# Minibinder mutations against Adipocyte enhancer-binding protein 1-like

The target is Adipocyte enhancer-binding protein 1-like.

Target sequence: MESHRIEDNQIRASSMLRHGLGAQRGRLNMQAGATEDDYYDGAWCAEDDAQRQWIEVDTRRTTKFTGIITQGRDSSIHDDFVTSFFVGFSNDSQTWTMFTNGYEEMTFHGNVDKDTPVLSELPEPVVARFIRVYPLTWNGSLCMRLEVLGCPVSRECRGLLGSRRG

Starting binder: SRERRLMERYRRELEEAAGSGLSPREIAEEMARLVRALHRELPGAQVFLKPTREGHRALVMFGNGEFVVPMSREVYEHLVAALQ

A model of the two together, with the target as the first chain:
């Protein structure tokens, strides 16, 4: 499985709870106070009362997605994390195909605390450009950090076998 | 509002296409054309293609409005392909 760093302009979200908790704060291992403005925490957090919240990553090219790593909010006082979610895929960020278990939308198990990363492997790889996480249940506020796993469709993913690329 | 009227128009047109009695491929082509037009007229609209064992559907959302268009498995498969 391969990952690469998500740049700020590759990540969007449906809403934010406040300034300082926007989508760009939702990168894996983002820490509170990563900027000089102490009011920034380490996560994306959604608005409290909006329906169907999501966070979206644009890999900017067709990608064979293999999984997602999720984390909760890095905060000294908030214990916020997503505990379950759906995943959707798109080639244009407007029409979405939801990942299913063959019968219905698949529920992925998320985090169990705010700090520990959790890997959610796709049972089958998905070829697309955009991936969205749709949180279903959470502790505290709806907050998360994430990383997407996959490789360009032009080559095979190296997976856990591979150290050849470094 | 204009957005609510467009949503109702697209609901109606998508339902008419799905119930038109044309072949699954022809229905899917018409529905794909309608989805592309919807995205041009309402760029914030989101379409979710949801396969299930008991039924396949498109869920269309804009703001607080939404509607569902059921379709056969064959139409669904052609529609997914056409919108890629």

All structures here are computed, and each effect on binding reflects a prediction model's assessment of the interface, with nothing measured.

## The second helix and first strand

What does P24A do in the binder's second helix? P24 has no lasting contact with the target. The score is essentially unchanged, so the starting design stays. A24 makes no lasting contact either.

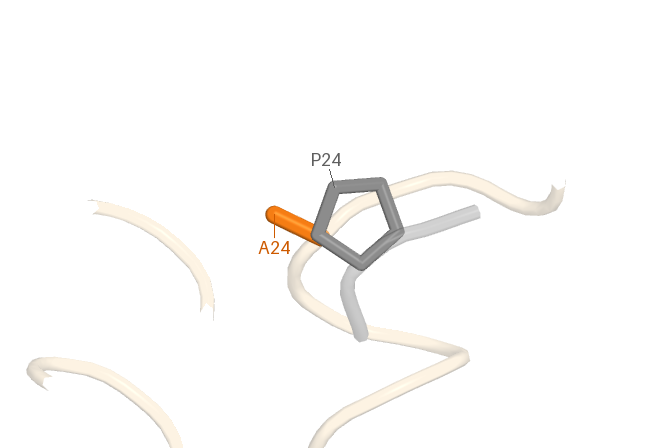
P24A, with no target residue near enough to draw; close-ups show old side chains in gray, new ones in orange and target residues in blue. Throughout, dashed lines are the polar contacts of just the one model drawn; the text follows the consensus of the predictions, so the two can differ.

How does Q46E fare in the first strand? Q46 hydrogen-bonds to the target's W96, R132 and S93 backbone. The mutation is predicted to boost binding and is carried forward. E46 trades those bonds for a salt bridge with R132, whose positive charge probably favors a carboxylate over a neutral amide.

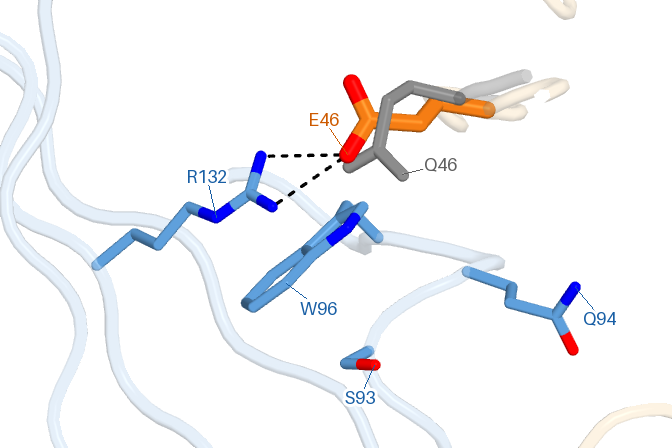
Q46E beside target S93, Q94, W96 and R132.

What if E46V is combined with F48Y? E46 pairs with target R132, and F48 rests against target W96 and Y134. This variant is inferior by the score and is dropped. The model cannot place it reliably. Losing the charge or adding a hydroxyl to a hydrophobic contact could be responsible.

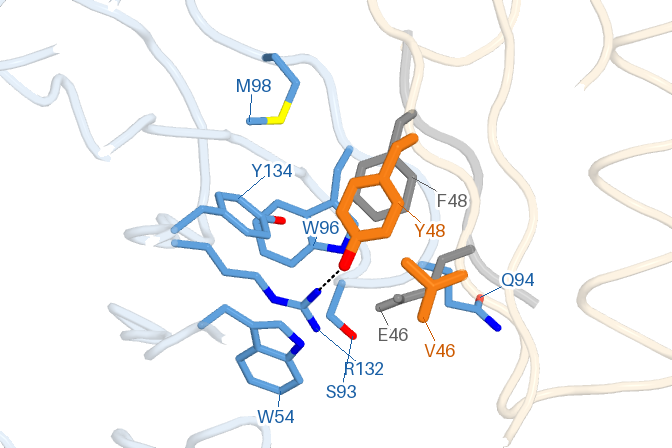
E46V and F48Y near target W96, M98, R132 and Y134.

Does P24A matter now that the binder carries E46? The proline still has no stable target partner. Predicted binding stays about level, and the mutation is left out. Alanine finds no partner either.

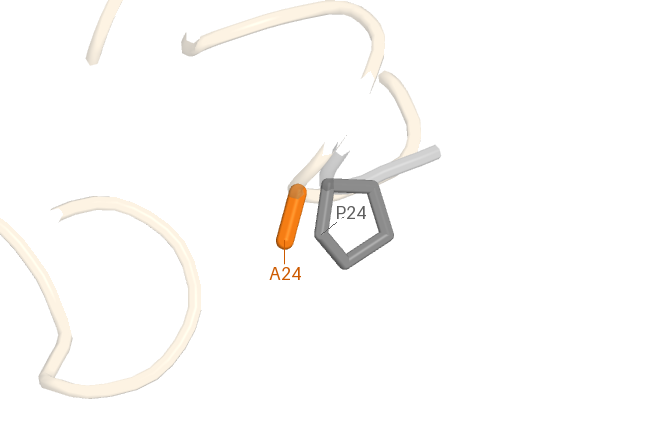
P24A, with no target residue in drawing range.

What about E46S with F48I? These replace the salt bridge to target R132 and the ring against target W96 and Y134. The variant roughly ties with the best design so far, which stays. S46 hydrogen-bonds to R132, while I48 touches W96, Y134 and target M98. Elsewhere, binder L59 gains contact with target R52, while binder P43 loses its bond to target Q94 and binder V47 its packing on target T95. Gains and losses may cancel, and the salt bridge appears replaceable in this combination.

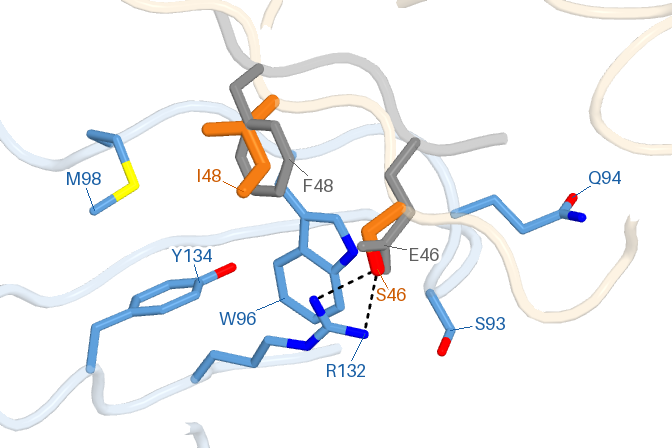
E46S and F48I near target W96, M98, R132 and Y134.

## Along the first strand and its flanks

How do E46Y and L83Y fare together? E46 holds the salt bridge to target R132, and L83, in the third helix, grazes target T95. The pair is predicted to diminish binding sharply and is discarded. No dependable binding arrangement emerges. Two bulky rings may crowd the interface, though neither can be blamed alone.

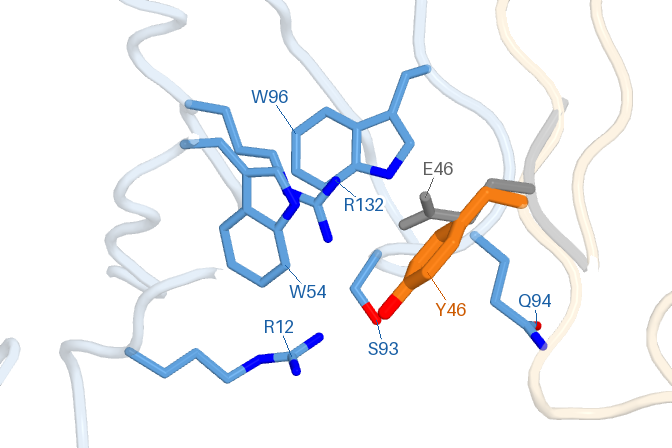
E46Y near target S93, Q94, W96 and R132.

What happens with P43F and L49F? The backbone of loop residue P43 bonds to target Q94. L49 lies against target T95 and pairs its backbone with target W96 and M98. The score is inferior, so neither mutation is kept. The variant's placement is uncertain; a looser loop or a ring too large for the leucine's space might disturb strand pairing.

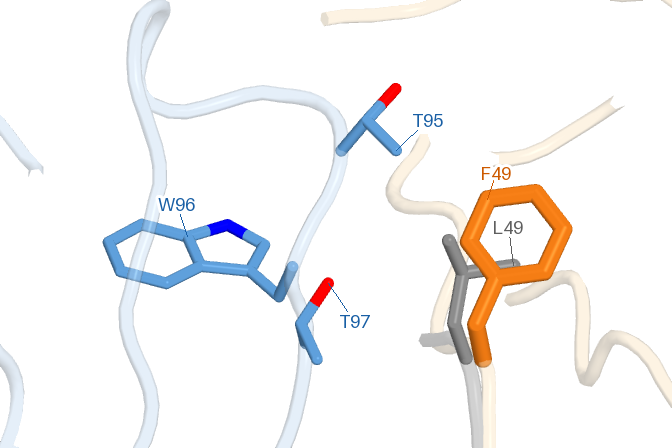
L49F beside target T95, W96 and T97.

What does P51V do? P51, in the first strand, touches target T100. This variant is far superior by the score and becomes the best design so far. V51 contacts the target's T100, Y103 and E104 and forms a backbone hydrogen bond with its E105. Binder V80 also meets target T97. Unlike proline, valine has a backbone NH to donate and readily adopts a strand shape, which likely extends the pairing.

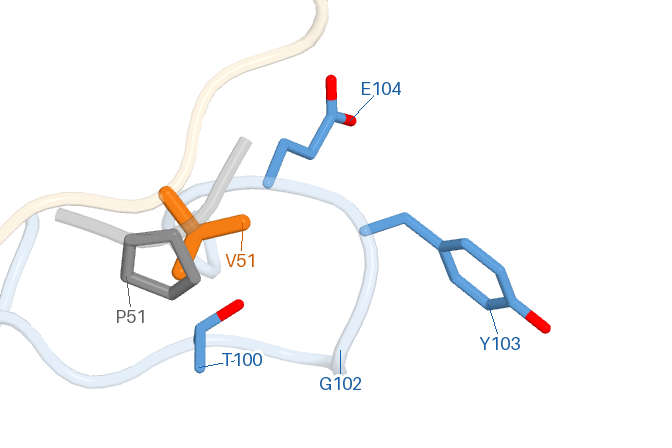
P51V beside target T100, G102, Y103 and E104.

## The edges of the interface

With V51 in place, does P24A have an effect? P24 remains without a steady target contact. Again the score hardly moves, and proline stays. A24 is equally uninvolved, suggesting that this position contributes little.

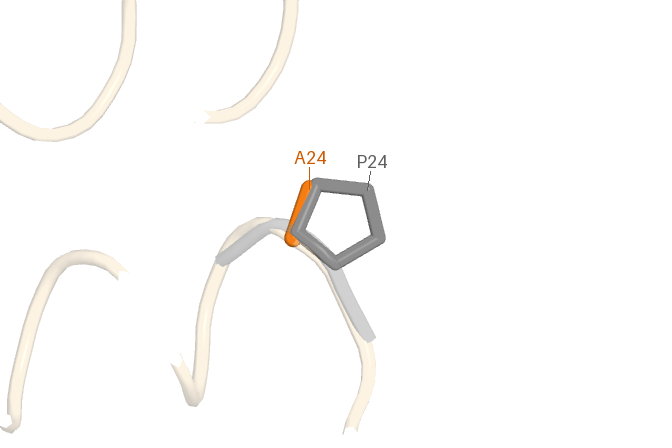
P24A, too far from the target for any of its residues to be drawn.

How does H56Y fare in the second strand? H56 has no consistent contact with the target. The mutation is predicted to diminish binding and is set aside. Y56 only brushes target G102, which does not explain the decline.

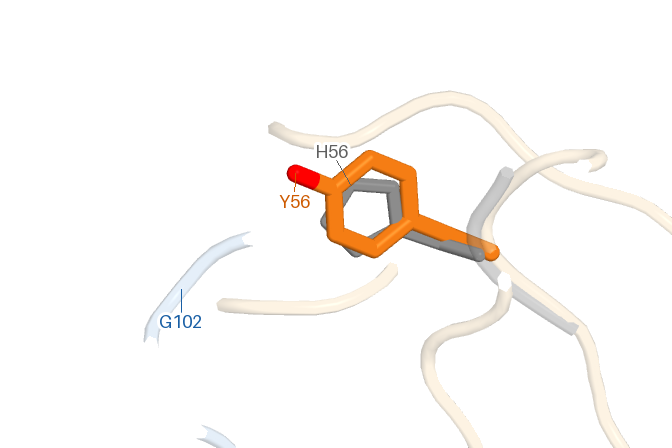
H56Y near target G102.

What comes of E66D in the third strand? E66 lightly touches target R52. By the score, the variant is far inferior, so glutamate stays. D66 has no steady contact, and binder H39 and V47 lose their links to target T95, as binder V51 does to target Y103. Aspartate keeps the charge but is shorter and less suited to strands, so it may miss R52 or unsettle the binder's sheet.

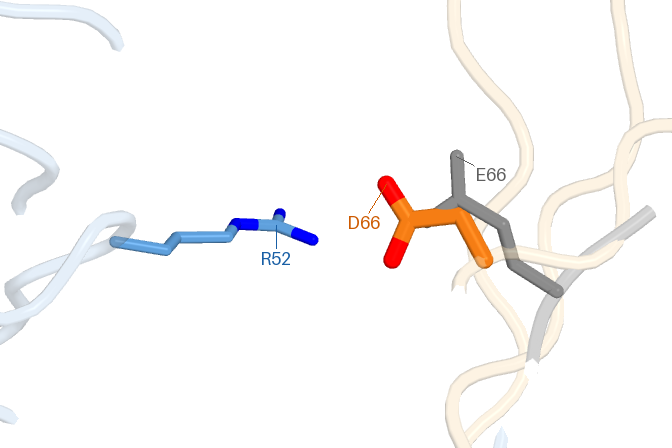
E66D near target R52.

What about V35M in the second helix? V35 just reaches target T95. Predicted binding diminishes, and valine is retained. Although longer, M35 makes no lasting target contact. It may fit less well within the binder, but the contacts offer little explanation.

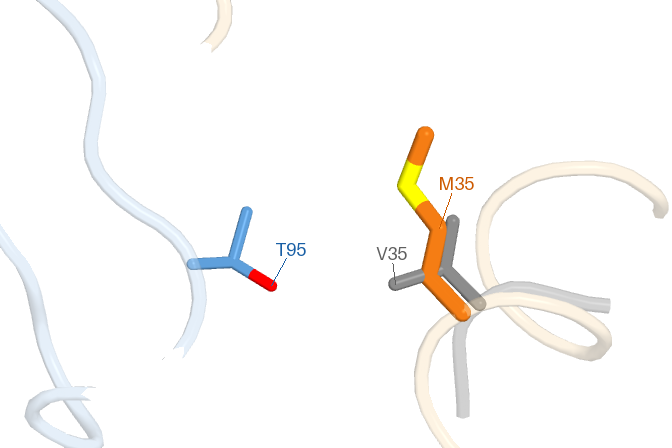
V35M near target T95.

What do L59Q and L83F do together? L59, in the second strand, skims target R52, and L83 skims target T95. The variant is superior by the score, and both mutations are carried forward. F83 settles against T95, and its backbone hydrogen-bonds to target N91. Q59 has no stable contact, and binder M61 loses its contact with R52. The ring's broader surface is a plausible contributor, but neither mutation is tested alone.

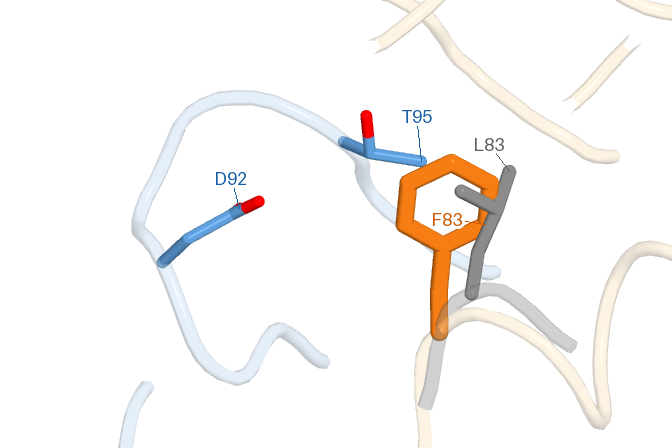
L83F beside target D92 and T95.

## The first strand and the loop after it

How does T52E fare? Binder loop residue T52 lightly contacts target Y103 and E104. A large drop in binding is predicted, and the mutation is rejected. E52 only grazes Y103. Binder L49 loses its backbone bond to target M98, V47 leaves target T95, and H39 now touches T95 without hydrogen-bonding. Repulsion from the target's acidic E104 and E105 may shift the strand.

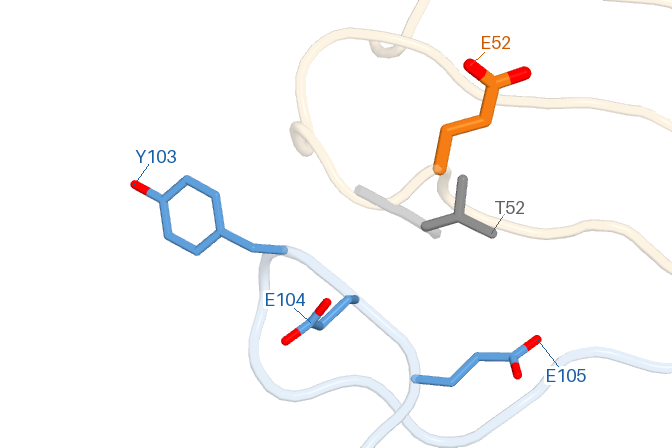
T52E near target Y103, E104 and E105.

What if F48L accompanies Y76N? F48 rests on target W96, while Y76, in the third helix, brushes target T97 and M98. The pair is far inferior by the score and is not kept. L48 still contacts W96 and adds M98, whereas N76 makes no steady contact. Since I48 is tolerated in another pairing, losing the Y76 ring is a reasonable suspect, though the effects cannot be separated.

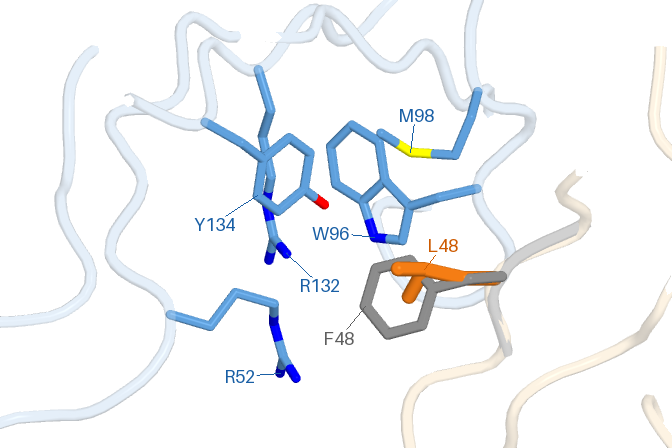
F48L near target W96, M98, R132 and Y134.

What does V51T change? V51 touches target T100, Y103 and E104 and bonds to the backbone of target E105. The score is about the same, so valine stays. T51 keeps the backbone bond and the Y103 contact but loses the other two, while binder M61 regains target R52. The backbone bond and branched shape common to both residues probably matter more than hydrophobicity.

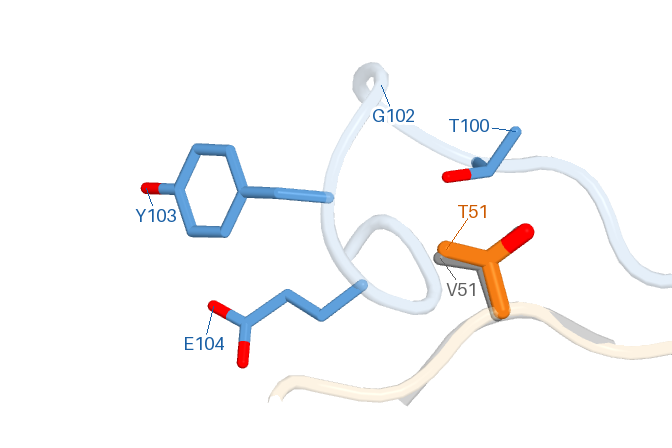
V51T beside target T100, G102, Y103 and E104.

## What the target wants

The best design overall carries Q46E, P51V, L59Q and L83F. It is far superior to the start by the score, with a confidently predicted interface.

Its sequence: SRERRLMERYRRELEEAAGSGLSPREIAEEMARLVRALHRELPGAEVFLKVTREGHRAQVMFGNGEFVVPMSREVYEHLVAAFQ

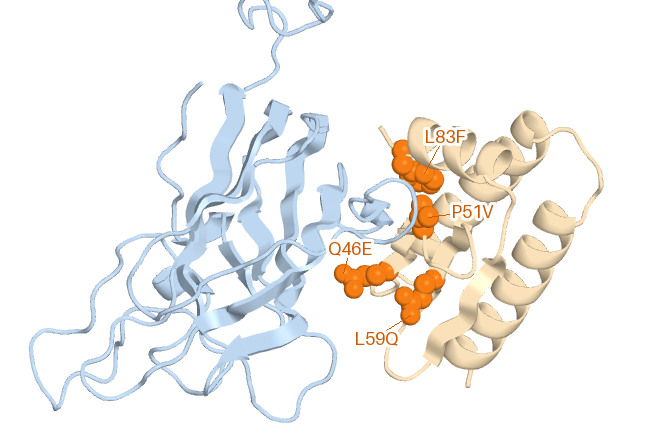
The final complex, with the target pale blue, the binder pale orange and side chains changed from the start as orange spheres.

The predictions favor a binder strand whose backbone pairs with the target's Q94, W96 and M98 through V47 and L49, then with target E105 through position 51. That position suits valine or threonine, with proline best avoided.

Among binder side chains, glutamate at 46 complements target R132, and a hydrophobic residue at 48 covers target W96; serine and isoleucine together do about as well. Binder H39, V47, L49 and F83 gather around target T95, with F83 favored as tested alongside Q59. Binder V80 covers target T97.

The predictions argue against an acid at binder position 52, near the target's E104 and E105, and against E66D, V35M and H56Y. They also disfavor the pairs E46V/F48Y, E46Y/L83Y, P43F/L49F and F48L/Y76N. Even residues that scarcely touch the target can matter, perhaps by holding the pairing strand in place.